The target was a DUF2442 domain-containing protein from Bacillota.

Target sequence: MGKITEVILGDDYLVTVRFDNNHSVTINMKKKLHTARFSELRDKQVFNAAKTDGKSVHWPGGISIAISEIMEIVIK

Starting nanobody, numbered sequentially along the chain: EVQLVESGGGLVQPGRSLTLSCAASGFAVEEALVGWYRQAPGKQRELVAAIKEDVTIQADSVKGRFTISRDNAKNSIYLQMNSLRPEDTALYYCAARLPGEIGLYWGQGTQVTVSS

Here is the predicted structure of the unmutated complex.
């Protein structure tokens, strides 16, 4: 799996990450908003401020999800 | 016995739409990684789109045009194909990987031909 080249934020807490291998992955974060780790993403200003370092998606307040965590959902 | 049966292929003009269906038996689609591959003449089989739980994977070449979906009650998966192009011409396969297994199960394939 390559590096994240783009993060695209969708309606209803969809997060799409584009990779340098011509594939994209979309994760629906809505169910994760019930966890303490991701609950602050309910604030759309926080959610829409997502950035990437190529290995993860980051939000303000130290909130992040790594590409490896996303791919473990698919692989398991 | 795991089975995947595709349907919905055909000959369509560029710019038109087509919906592929895959009926699964022998496992629950909601528990598996399920998706669509395609193989054009003279080319290697490539992943088009796949879904597991809240995660979807998609080839960038079909992004915005194709949508994968899953109906757990009918134990089926679908590929909505919009804005079809001649380069989408291929044999389309439904595929599944069951939890804890390495290999893929394959359907027989359904032909999609996009030609004016």
């Amino acid at each position: 799996m390559g590096k994240i080249t783009e993060v695209i934020l969708g309606d209803d807490y969809l997060v799409t990450v584009r990779f340098d291998n011509n594939h994209s992955v979309t994760i629906n974060m809505k169910k994760k908003l019930h966890t303490a780790r991701f609950s602050e993403l309910r604030d759309k200003q926080v959610f829409n401020a997502a950035k990437t370092d190529g290995k993860s998606v980051h939000w303000p307040g130290g909130i992040s999800i790594a590409i490896s965590e996303i791919m473990e959902i698919v692989i398991k | 016995e795991v089975q995947l049966v595709e349907s919905g292929g055909g000959l369509v003009q560029p710019g038109r739409s087509l919906t592929l269906s895959c009926a699964a038996s022998g496992f629950a689609v909601e528990e598996a990684l399920v998706g669509w591959y395609r193989q054009a003449p003279g080319k290697q089989r490539e992943l088009v789109a796949a879904i597991k739980e809240d995660v979807t994977i998609q080839a960038d070449s079909v992004k915005g045009r194709f949508t994968i979906s899953r109906d757990n009650a009918k134990n089926s998966i679908y590929l909505q194909m919009n804005s079809l192009r001649p380069e989408d011409t291929a044999l389309y396969y439904c595929a599944a990987r069951l939890p804890g297994e390495i290999g893929l199960y394959w359907g027989q394939g359904t032909q999609v031909t996009v030609s004016s």

All structures and changes in binding described here were computed, and none was confirmed by measurement.

## Candidate 1

The nanobody replacements D54E, R97K and I102S were together predicted to be beneficial, and the candidate became the current lead. In CDR2, E54 kept the backbone hydrogen bond to target N28, while its longer side chain reached target I27 and formed a salt bridge with target K32. In CDR3, position 97 moved its hydrogen bond from the backbone of target V74 to that of I75. Position 102 made no lasting contact in either form.

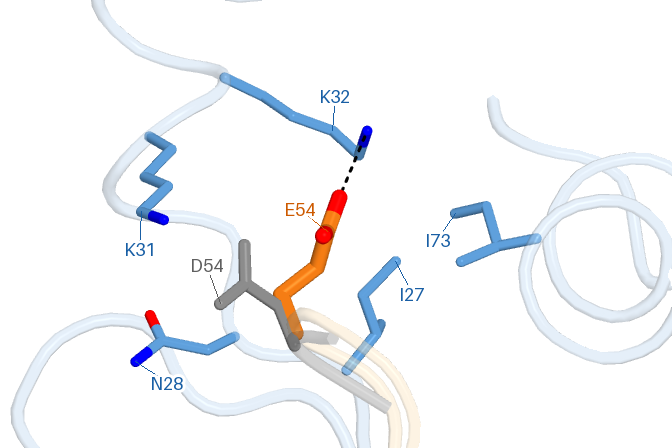
D54E, with the old side chain gray, the new one orange, and target I27, N28, K31, K32 and I73 blue. In every panel, a dashed line is a polar contact in that particular model; the text follows the consensus of the predictions, so the two can differ.

## Candidate 2

With E54W, V55W and Q58A, the candidate greatly underperformed the current lead in silico. It could not be placed reliably on the target. Binder V55 had nestled among target I27, I70, I73 and V74, where tryptophan was probably too large, and W54 could not retain the salt bridge.

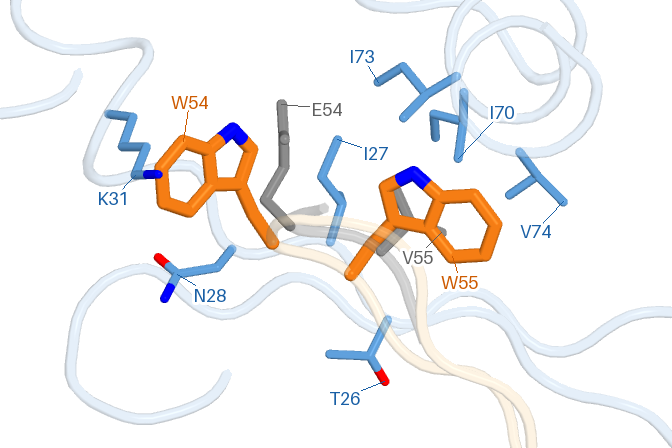
V55W and E54W, superimposed on the lead's pose near target I27, N28, I70 and V74.

## Candidate 3

E54S, V55F and Q58L were expected to hurt severely. No dependable binding mode emerged. An aromatic ring may again have crowded the site of V55, although the loss of the charge at 54 and the polar side chain at 58 could also have mattered.

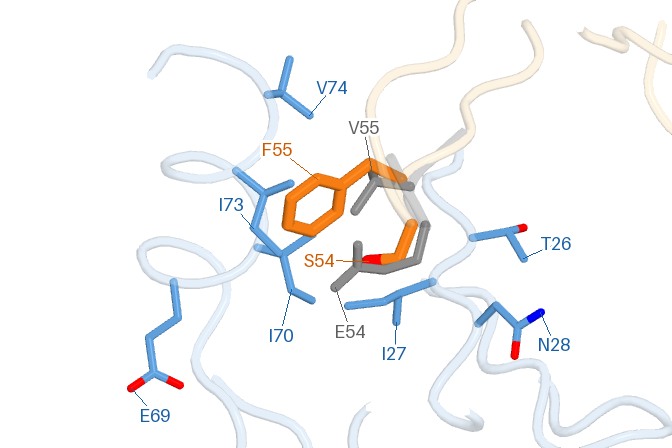
V55F and E54S, overlaid on the lead's pose beside target I27, N28, I70 and I73.

## Candidate 4

The combination of E54D, V55W and I57V was predicted to be strongly deleterious. Its complex was uncertain. Since D54 had been tolerated in the starting design, the likelier causes were the bulk of W55 and the shortening of I57, which had rested against target V25 and V74.

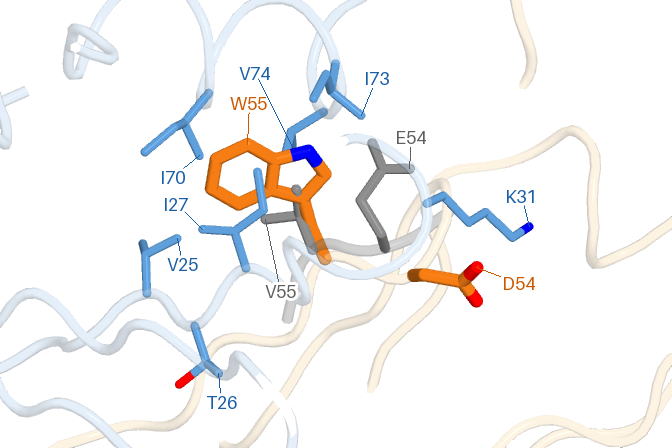
V55W and E54D, placed on the lead's pose near target V25, I27, K31 and V74.

## Candidate 5

A candidate carrying E54D, T56L and L98F outperformed the current lead in silico and replaced it. D54 lay against target N28 and paired with target K31 instead of K32. L56 preserved the main-chain bond to target T26, and position 98 stayed off the interface. Framework L47 gained contact with target H23, while binder L33, E53 and V55 lost some packing. These mixed changes did not single out a cause.

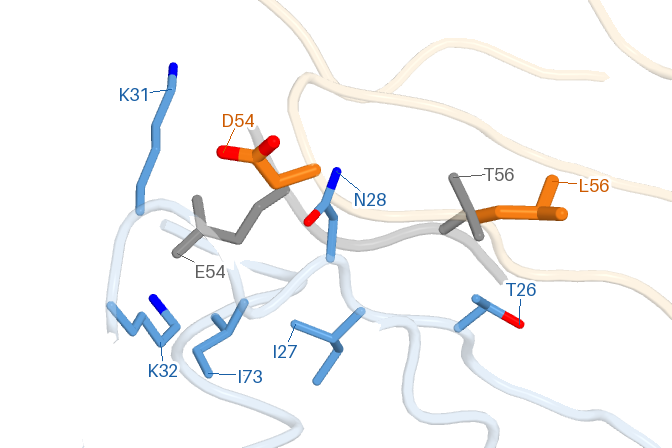
E54D and T56L beside target T26, N28, K31 and K32.

## Candidate 6

L33F, V55I and L104D were expected to help, and all three were carried into the current lead. In CDR1, L33 had only grazed target V74, whereas F33 covered I70, I73 and V74 on the target helix. I55 settled against target I27 and I70, where valine had fitted loosely. Binder Y37 and L47 also engaged target V74, although binder K52 lost its hydrogen bonds to the target backbone. Position 104 had no stable partner, so fuller burial of the hydrophobic patch was the plausible explanation.

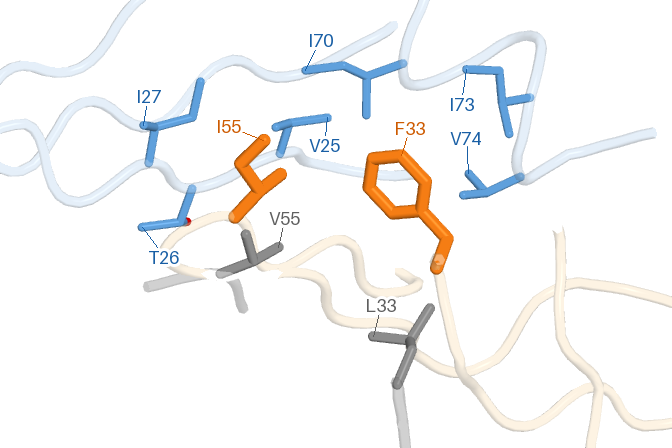
V55I and L33F among target I27, I70, I73 and V74.

## Candidate 7

Predictions for F33K, I55S and Q58H were sharply deleterious. The nanobody had no well-defined placement. A charged lysine and a small polar serine were presumably poor substitutes for the side chains that had covered target I27 and the helix.

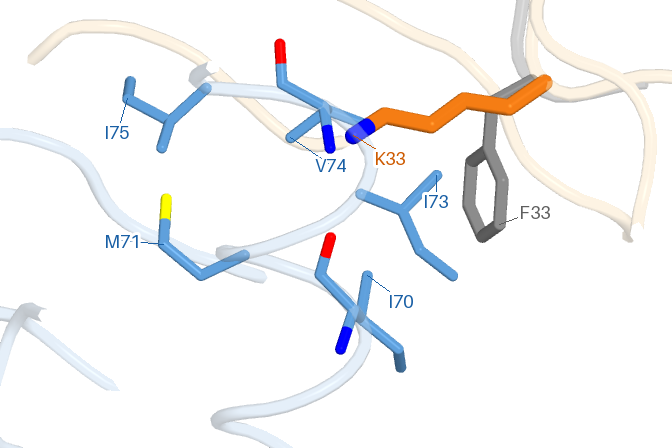
F33K, superimposed on the lead's pose against target I70, I73 and V74.

## Candidate 8

Introducing F33L, D54S and L56Y made the nanobody underperform by a wide margin in silico. Its contacts could not be assigned reliably. The ring on the target helix and the aspartate beside target N28 were both gone, but their effects could not be separated from that of the bulky Y56.

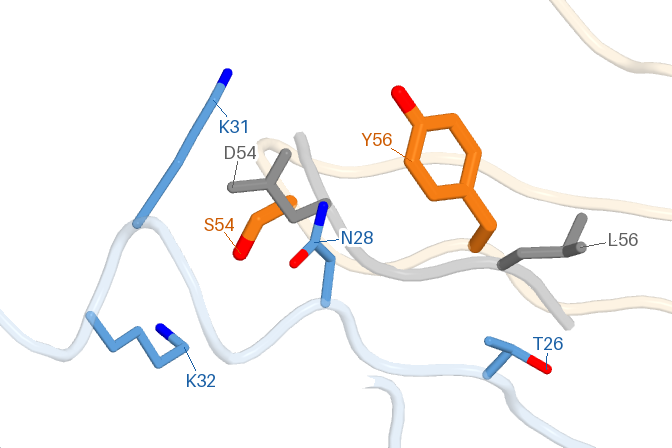
D54S and L56Y near target T26, N28, K31 and K32.

## Candidate 9

L56R, K97G and S102V were expected to hurt greatly. No convincing complex resulted. K97 had lain along target I73 and V74 and hydrogen-bonded to the backbone of target K76, and glycine had no side chain to offer in its place. R56 also added positive charge near an already basic part of the target.

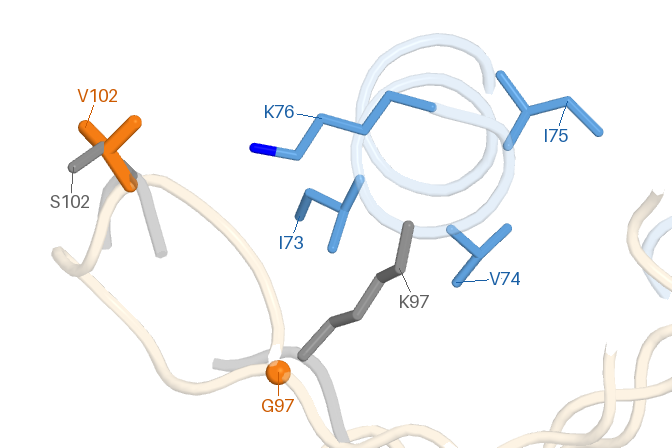
K97G and S102V, overlaid on the lead's pose with target I73, V74, I75 and K76.

## Candidate 10

Together, I55L, P99V and D104F were predicted to be highly deleterious. Each gained contacts: L55 with target V25, V99 with target E69, and F104 with target I73 and K76. However, binder F33 left target I70 and V74, and binder Y37 moved its hydrogen bond from target V74 to I73. The added packing apparently came at the cost of the original fit on the helix.

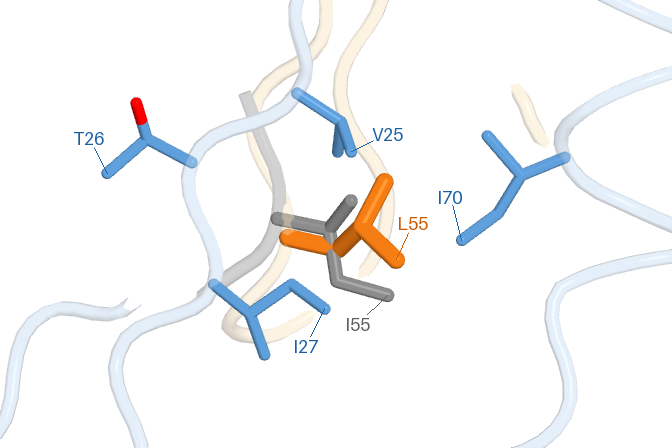
I55L among target V25, T26, I27 and I70.

## Candidate 11

The candidate with I55V, L56I and K97R underperformed in silico. Positions 55 and 56 kept their partners, but R97 lacked lysine's hydrogen bond and brought its positive charge close to target K76. Repulsion may have contributed, as may the lost packing of binder Y37 on target V74.

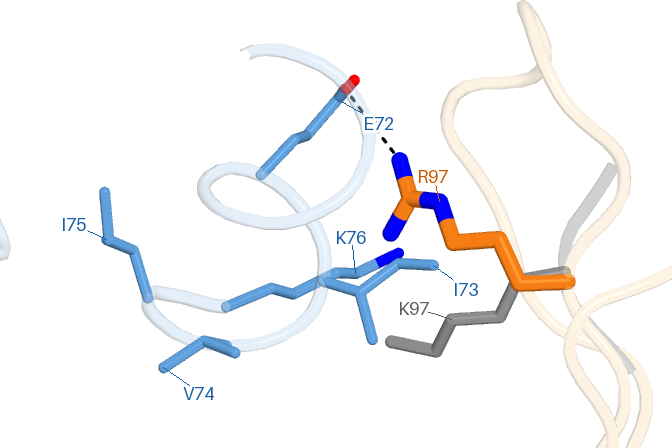
K97R beside target I73, V74 and K76.

## Candidate 12

F33L, I55V and D104F were expected to hurt substantially. L33 only brushed target V74, V55 met target I73 instead of I27 and I70, and F104 found no steady partner. Binder Y37 also released target V74. The result supported the inference that F33 and I55 jointly filled the patch better than their smaller predecessors.

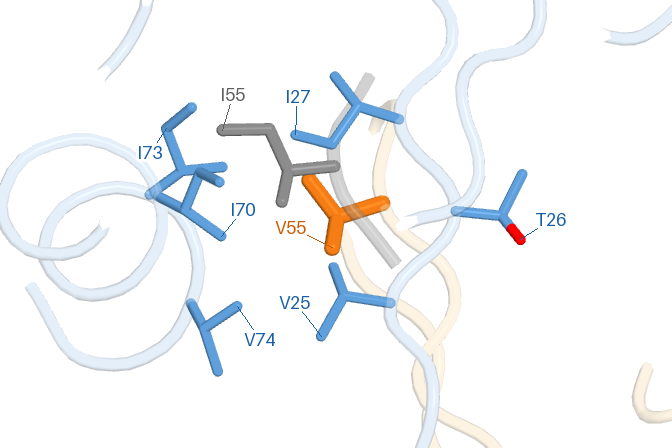
I55V near target I27, I70, I73 and V74.

## Candidate 13

A large deleterious effect was predicted for F33Y, D54E and L56N. The backbone bonds at 54 and 56 survived, and binder E54 and K97 formed salt bridges with target K31 and E72, respectively. Yet Y33 contacted target E69 instead of V74, which binder Y37 also lost. The new charge pairs seemingly could not compensate for this shift along the helix.

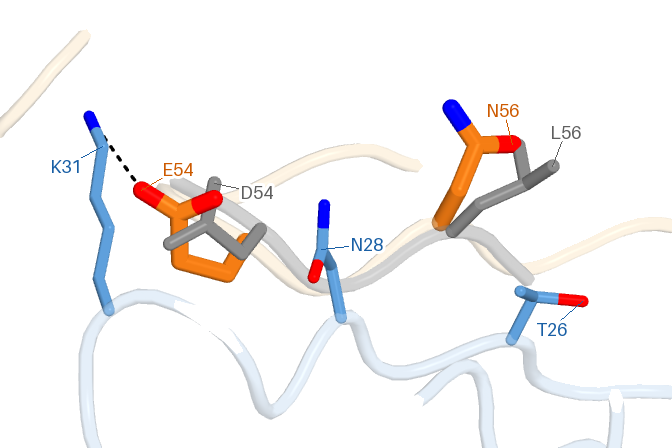
D54E and L56N beside target T26, N28 and K31.

## Candidate 14

With D54N, I55V and K97R, the nanobody heavily underperformed the current lead in silico. N54 still bonded to target N28, and V55 retained isoleucine's partners. R97 again approached the like charge of target K76, and binder F33 and Y37 lost target V74. These changes probably outweighed a new salt bridge between binder D104 and target K76.

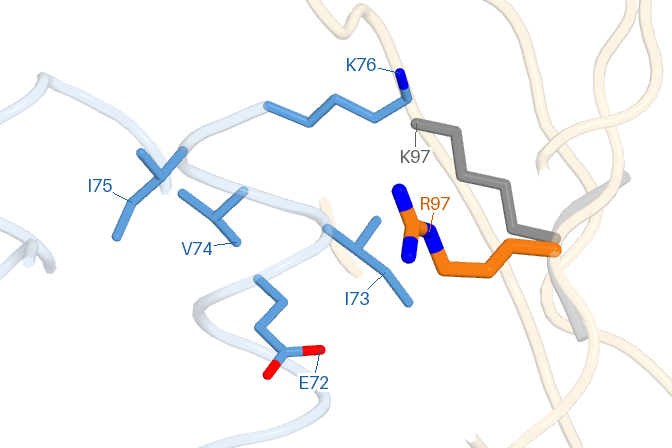
K97R near target E72, I73, V74 and K76.

## Candidate 15

I55V, L56I and D104L were predicted to be markedly deleterious. The contacts at 55 and 56 were unchanged, while L104 leaned on target K76. Binder Y37 turned to target I73 and K76, and both it and F33 gave up target V74. As in candidate 10, a hydrophobic residue at 104 may have encouraged the rearrangement, though it was not tested alone.

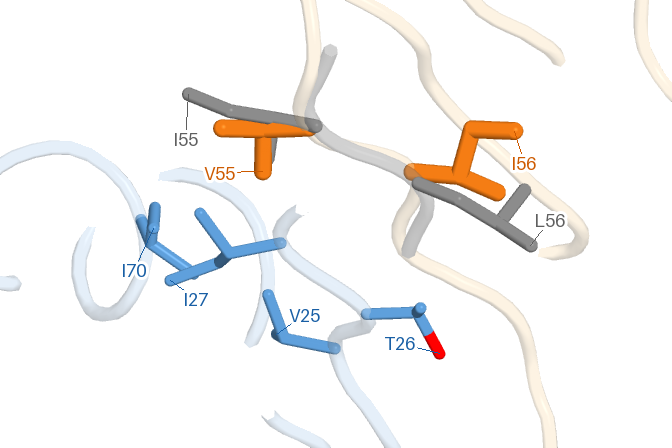
I55V and L56I against target V25, T26, I27 and I70.

## Candidate 16

The replacements L56M, A59T and K97D were expected to hurt considerably. The binding geometry was left unresolved. Aspartate was probably too short to reproduce lysine's contacts at the end of the target helix, and threonine may have crowded target H23, which A59 had touched.

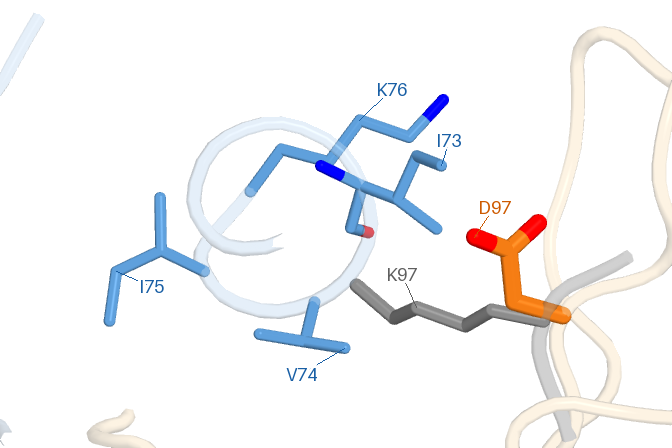
K97D, placed on the lead's pose beside target I73, V74, I75 and K76.

## Candidate 17

In silico, the candidate bearing F33L, I55S and K97V underperformed severely. It adopted no reliable orientation. All three replacements shrank side chains that had contacted the target helix, which likely left too little to hold that surface.

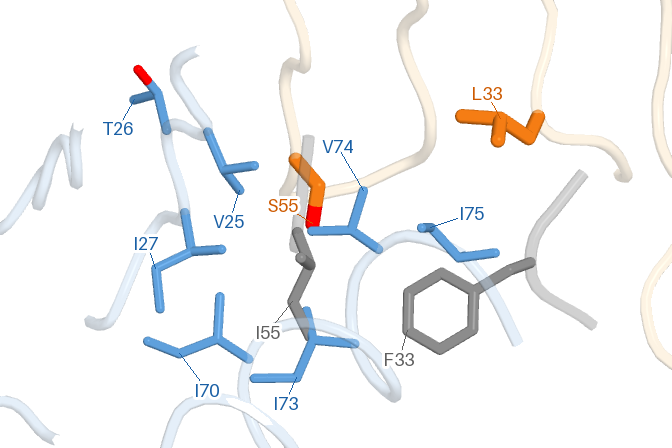
I55S and F33L near target I27, I70, I73 and V74.

## Candidate 18

D54I, I57K and P99L were predicted to be strongly deleterious. The model gave no trustworthy complex. I57 had been surrounded by target V25, I70, M71 and V74, so lysine would probably have buried an unpaired charge. The other two replacements could not be ruled out as contributors.

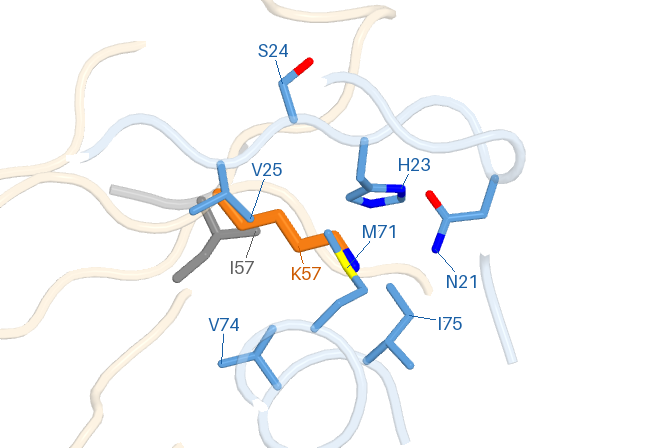
I57K, overlaid on the lead's pose among target V25, M71, V74 and I75.

## The resulting design

Candidate 6 was the best overall and far outperformed the starting nanobody in silico. It carried L33F, V55I, T56L, R97K, L98F, I102S and L104D, with position 54 restored to aspartate.

Final sequence: EVQLVESGGGLVQPGRSLTLSCAASGFAVEEAFVGWYRQAPGKQRELVAAIKEDILIQADSVKGRFTISRDNAKNSIYLQMNSLRPEDTALYYCAAKFPGESGDYWGQGTQVTVSS

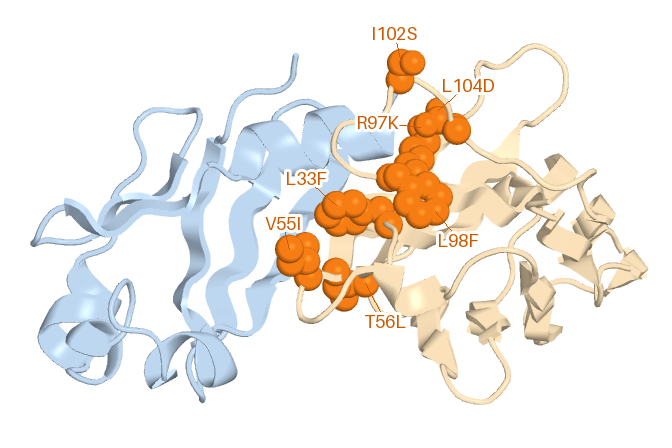
The final complex, with the target pale blue, the binder pale orange and side chains that differ from the start as orange spheres.

The predictions favored a binder that paired with the target's strand while covering the neighboring hydrophobic helix. Binder positions 54, 56, 58 and 60 made backbone hydrogen bonds to target N28, T26, S24 and N22, respectively, and D60 added a salt bridge to target R18. Every lead had an acidic residue at 54, threonine or leucine at 56, and glutamine at 58.

On the hydrophobic patch, the preferred binder residues were phenylalanine at 33 and isoleucine at 55 and 57, supported by framework Y37 and L47 and by lysine at 97. Target V74 appeared central, since every underperforming candidate with a defined complex had lost some contact between it and binder Y37.

The predictions disfavored aromatic or small polar residues at 55, lysine at 33 or 57, arginine or short side chains at 97, and extra contacts gained at the expense of target V74. Because replacements were always made in groups, each of these preferences remained an inference.